# A nanobody against a helical face of a stress-response A/B barrel protein

A tryptophan, the largest of the amino acids, sits in one of the helices that form this binding site. The target is a bacterial stress-response A/B barrel domain-containing protein, and the binder is a nanobody. All structures and binding outcomes here are computational predictions, with no assay behind them.

Target sequence: MSHHLVQILLPLFDNQHEPLPGELHEQVKAKLTHEFGGVTAYVQAPAEGRWKDAGDETRDEMVMYEAVVDELDPAWWAQYRIVLMSHFQQKDIMVRALPILRL

Starting nanobody: QVQLVESGGGLVQAGGSLRLSCAASGSISPYAFMGWYRQAPGKQRELVAAIHFAGSTYYADSVKGRFTLSRDNAKNTVYLQMNSLKPEDTAVYYCNVLERRIYWGQGTQVTVSS

Numbering is sequential along each chain and follows no antibody scheme. Each trial makes one edit to the incumbent, the best binder so far.

## The CDR loops along the target helices

Trial 1 makes the edit Arg100→Val in CDR3, where the arginine's backbone hydrogen-bonds to target Trp76. With this edit, the predicted affinity of the binder for the target falls. The variant has no reliable pose, so the cause is uncertain, but a β-branched residue may suit this loop poorly.

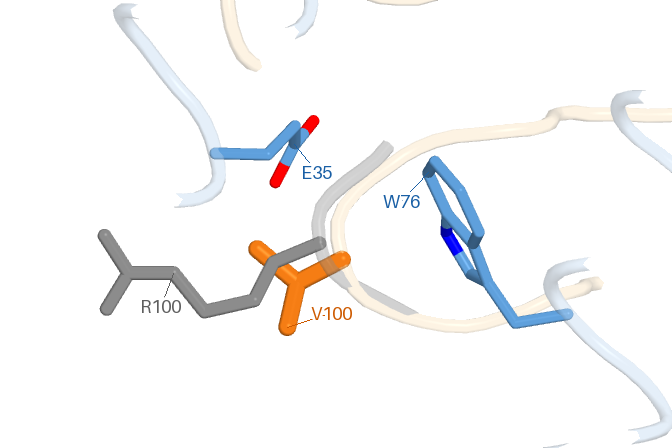
Arg100→Val beside target Glu35 and Trp76, with the old side chain gray, the new one orange and target residues blue. Only one of the repeated predictions is pictured each time, with dashes for its possible hydrogen bonds; the text follows the consensus of the predictions, so the two can differ.

Trial 2 tests Tyr31→Ile in CDR1. The tyrosine rests against target Ala30 and His34, and its backbone hydrogen-bonds to target Lys31. Under this edit, the interface is expected to become weaker. The complex cannot be modelled with confidence. Isoleucine is hydrophobic, but it may be a poor substitute for a flat ring lying along a helix.

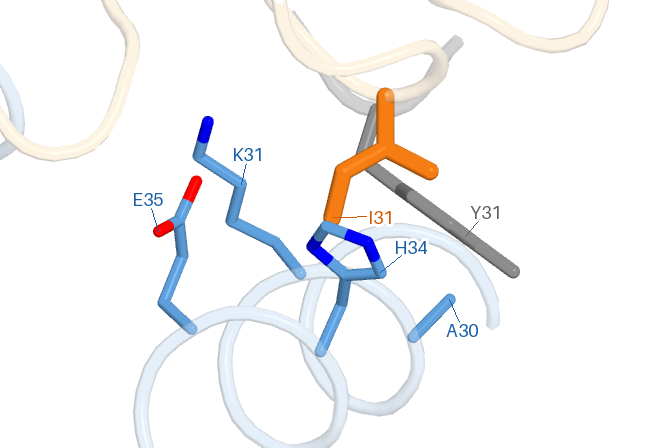
Tyr31→Ile with target Ala30, Lys31, His34 and Glu35.

Trial 3 introduces Ser56→Thr in CDR2, where the serine hydrogen-bonds to target Glu23. Engineered into the incumbent, the edit roughly preserves predicted binding. Threonine retains the hydroxyl and bonds to target Glu23 and Gln27, while binder Arg100 gains a hydrogen bond to the backbone of target Glu35. These additions apparently count for little, and the edit is not kept.

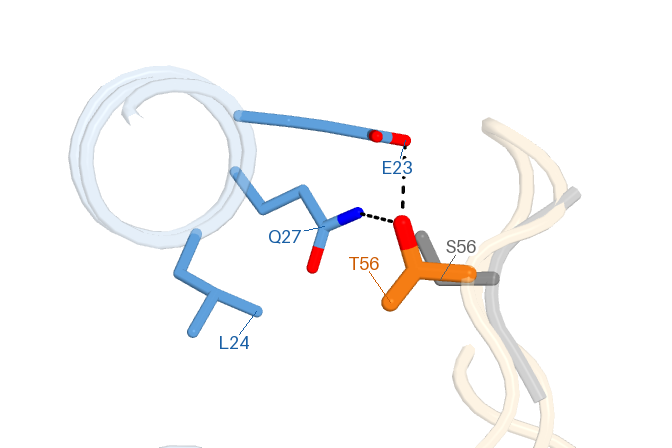
Ser56→Thr with target Glu23, Leu24 and Gln27.

Trial 4 applies Tyr31→Lys to the ring that lies on target Ala30 and His34. Computed against the incumbent, the outcome is strongly negative for binding. No dependable pose emerges. Lysine removes the ring and brings a positive charge near the target's own Lys31, and either change could be costly.

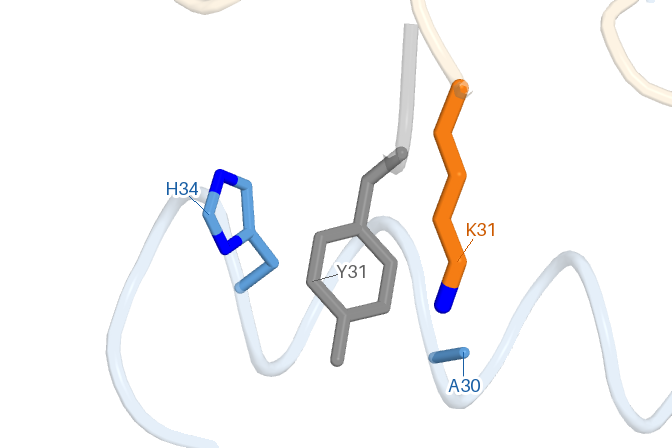
Tyr31→Lys with target Ala30 and His34.

Trial 5 makes the edit Ala54→Arg in CDR2, where the alanine only grazes target Glu23 and Gln27. With it, predicted affinity rises sharply, and the variant becomes the incumbent. The arginine packs against target Gln27, probably because its long side chain spans a gap that a methyl group cannot. CDR1 also draws in: binder Ser29 hydrogen-bonds to target Glu35, binder Pro30 meets target His34, and binder Tyr31 packs on target Lys31. Binder Phe33 and Tyr58 leave target His87, and binder Arg100 loses its backbone bond to target Trp76, so the benefit may reflect a wider resettling of the interface.

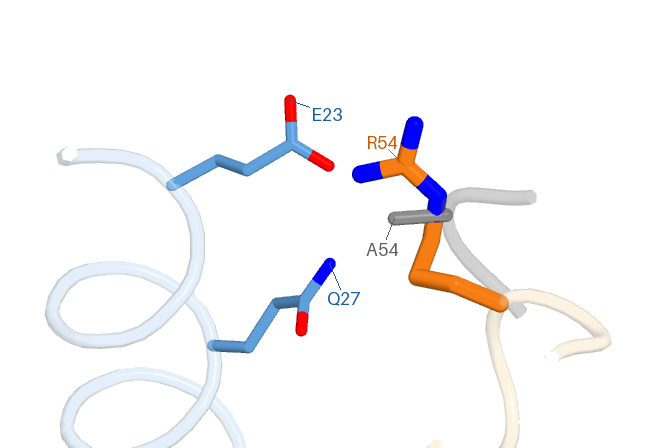
Ala54→Arg with target Glu23 and Gln27.

Trial 6 repeats Tyr31→Lys in the new incumbent, whose tyrosine lies across target Ala30, Lys31 and His34. Under this edit, the modelled interface becomes much weaker. Again the pose is unresolved, suggesting that Arg54 on the binder cannot compensate for this change in CDR1.

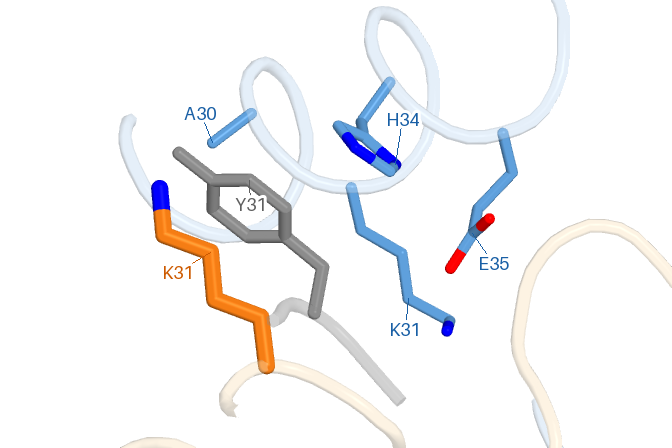
Tyr31→Lys, laid onto the earlier design's pose, with target Ala30, Lys31, His34 and Glu35.

## CDR3 and the target helix bearing Trp76

Trial 7 tests Asn96→Phe at the base of CDR3, where the asparagine hydrogen-bonds to target Gln79. Placed in the incumbent, the edit is predicted to loosen binding greatly. The binder shifts, and the phenylalanine merely brushes target Ser86. Binder Ser29, Pro30 and Phe33 lose their contacts with target Glu35, His34 and Tyr80, respectively. A bulky ring with no hydrogen-bonding group probably cannot fit where the small amide meets the helix.

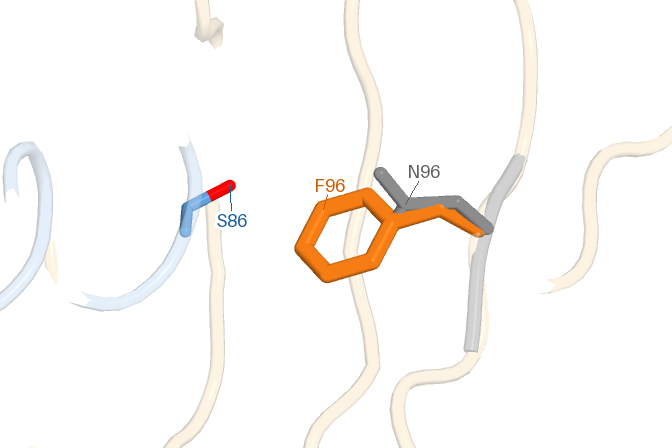
Asn96→Phe with target Ser86, the old binder laid onto the new pose.

Trial 8 introduces Glu99→Val, at a residue whose backbone hydrogen-bonds to target Trp76. The computed outcome is far less favorable for binding than the incumbent's. There is no trustworthy pose to inspect. Because the original contact uses the main chain, the side chain may act indirectly, through loop shape or charge.

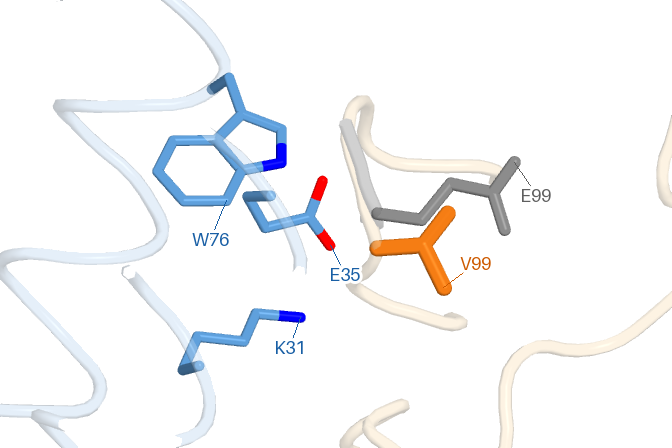
Glu99→Val with target Lys31, Glu35 and Trp76.

Trial 9 makes the edit Leu98→Ile. The leucine nestles against target Trp76, Gln79 and Tyr80, and its backbone hydrogen-bonds to target Lys31. With this edit, predicted affinity falls steeply. The variant cannot be placed with confidence. These isomers differ in where they branch, which suggests that the aromatic patch requires a particular shape as well as hydrophobicity.

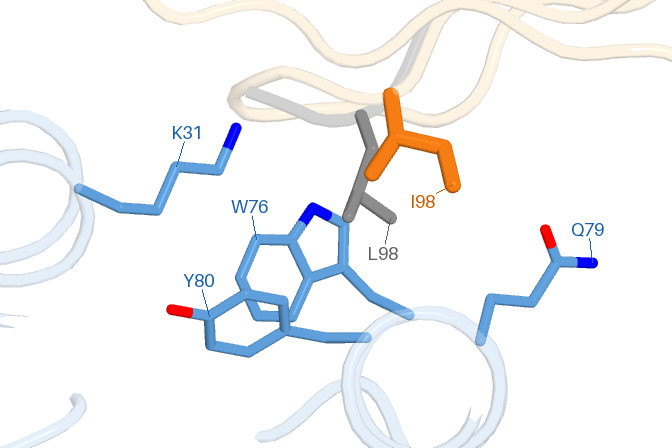
Leu98→Ile with target Lys31, Trp76, Gln79 and Tyr80.

## The rim, from target His34 to His87

Trial 10 tests Pro30→Met in CDR1, where the proline leans on target His34. Under this edit, the interface is expected to become much weaker. Methionine finds no stable partner, binder Ser29 loses its hydrogen bonds to target His34 and Glu35, and binder Leu47 leaves target Gln79. Contacts gained with target Ala75, Trp76 and His87 do not make up the difference. Proline's rigidity may be what holds CDR1 against the helix.

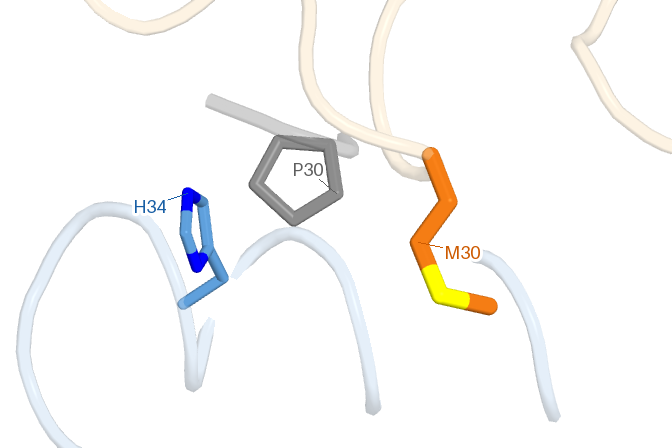
Pro30→Met with target His34.

Trial 11 introduces Ser56→Leu. In the current incumbent, this serine hydrogen-bonds to target His87. Engineered into that design, the edit tightens predicted binding and is carried forward. Leucine packs on target His87, binder His52 gains a hydrogen bond to target Gln27, and the backbone of binder Thr57 bonds to target His87. Covering the histidine ring with a larger nonpolar group seems more useful than offering a hydroxyl, as serine and the earlier threonine do.

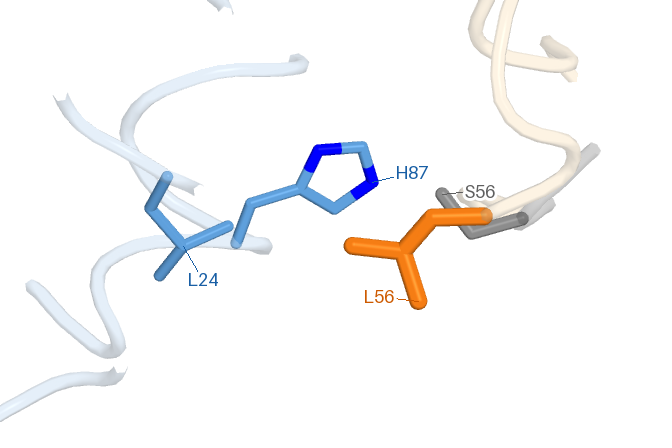
Ser56→Leu with target Leu24 and His87.

Trial 12 applies Tyr31→Phe to the residue spanning target Ala30, Lys31 and His34. Computed against the incumbent, the outcome is essentially flat for binding, and tyrosine stays. Phenylalanine reproduces the packing and the backbone bond to target Lys31. Taken with the isoleucine and lysine variants, this implies that the ring matters and the hydroxyl is dispensable.

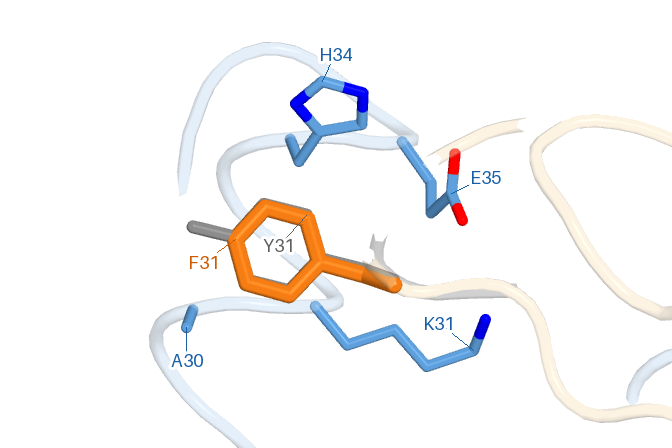
Tyr31→Phe with target Ala30, Lys31, His34 and Glu35.

Trial 13 makes the edit Glu99→Ser in CDR3, at the residue whose main chain bonds to target Trp76. With it, predicted affinity falls. That bond survives, but binder Arg100 loses a salt bridge to target Asp70, and binder Thr57 loses its backbone bond to target His87. Since valine also fares poorly here, glutamate may help organize the loop, although its own contacts do not show how.

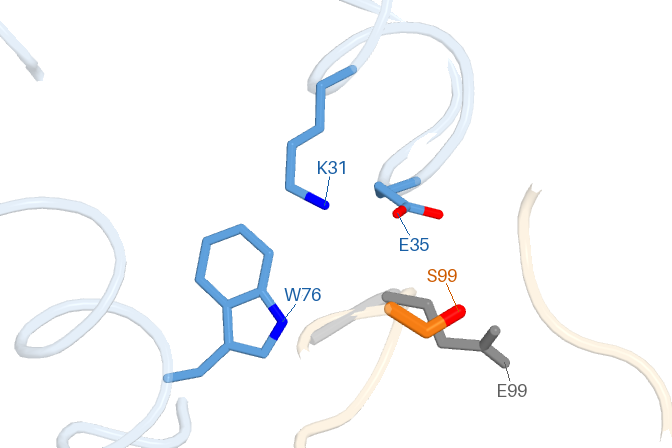
Glu99→Ser with target Lys31, Glu35 and Trp76.

Trial 14 tests Pro30→Gln, replacing the ring that touches target His34. Under this edit, the modelled interface becomes far weaker. Glutamine makes no lasting contact, and binder Ser29, Tyr31 and Phe53 lose the bond to target Glu35, the packing on target Lys31 and the packing on target Gln27, respectively. Polar and nonpolar replacements thus behave alike, which points to a need for proline's compact, constrained shape.

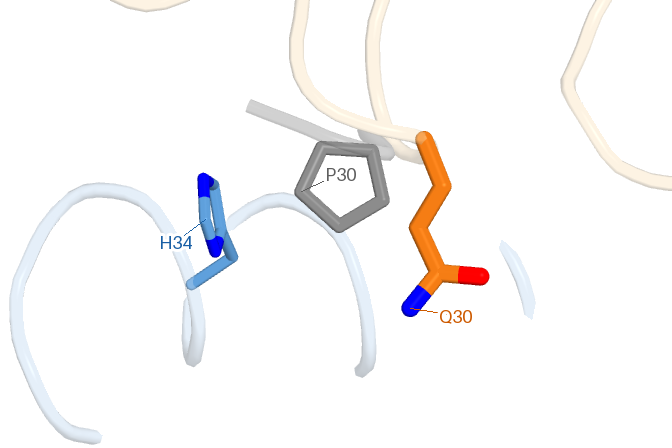
Pro30→Gln with target His34.

Trial 15 introduces Ser29→Asn in CDR1, where the serine hydrogen-bonds to target His34 and Glu35. Placed in the incumbent, the edit leaves predicted binding about the same and is not retained. Asparagine keeps the bond to target Glu35 and packs on target His34, while binder Pro30 loses contact with that histidine. The exchange appears to be an even one.

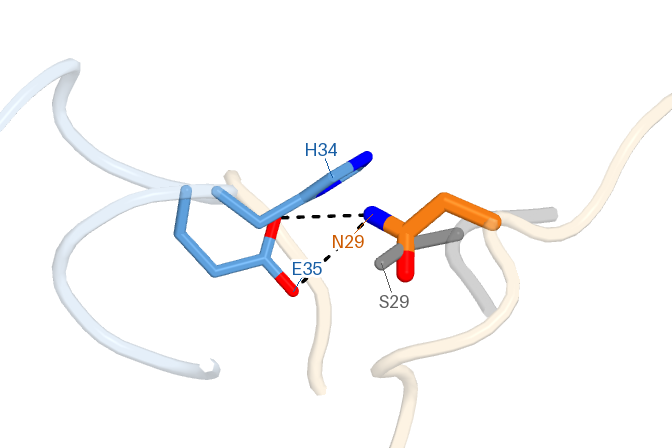
Ser29→Asn with target His34 and Glu35.

Trial 16 makes the edit His52→Asn in CDR2. The histidine hydrogen-bonds to target Gln27 and packs against both that residue and target His87. The computed outcome is positive for binding, and the edit is kept. Asparagine retains only the hydrogen bond to target Gln27. The contacts alone do not explain the gain, though a smaller side chain may relieve crowding within CDR2.

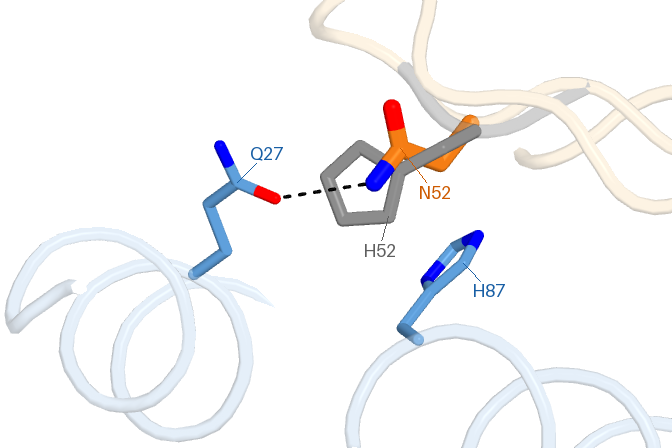
His52→Asn with target Gln27 and His87.

## The assembled interface

The best design carries Ala54→Arg, Ser56→Leu and His52→Asn, all in CDR2. It is predicted to bind far better than the starting nanobody, and its interface is modelled with confidence.

Final nanobody: QVQLVESGGGLVQAGGSLRLSCAASGSISPYAFMGWYRQAPGKQRELVAAINFRGLTYYADSVKGRFTLSRDNAKNTVYLQMNSLKPEDTAVYYCNVLERRIYWGQGTQVTVSS

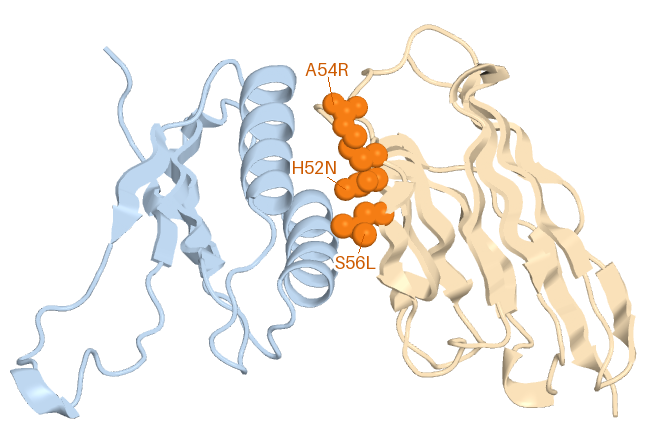
The final complex, with the target pale blue, the binder pale orange and the side chains that differ from the start as orange spheres.

Against target Trp76, Gln79 and Tyr80, the predictions favor a binder with leucine at 98 and a small hydrogen-bonding amide at 96. They also favor keeping binder Glu99 and Arg100, the latter pairing with target Asp70 in the final model. Along target Ala30 to Glu35, they favor an aromatic ring at binder position 31, proline at 30 and a small polar residue, serine or asparagine, at 29. Around target Gln27 and His87, they favor a long arginine at binder position 54, a nonpolar leucine at 56 and a compact asparagine at 52.

The predictions disfavor β-branched replacements at binder positions 98 to 100, serine at 99, a bulky ring at 96, a flexible chain in place of Pro30, and isoleucine or lysine in place of the ring at 31.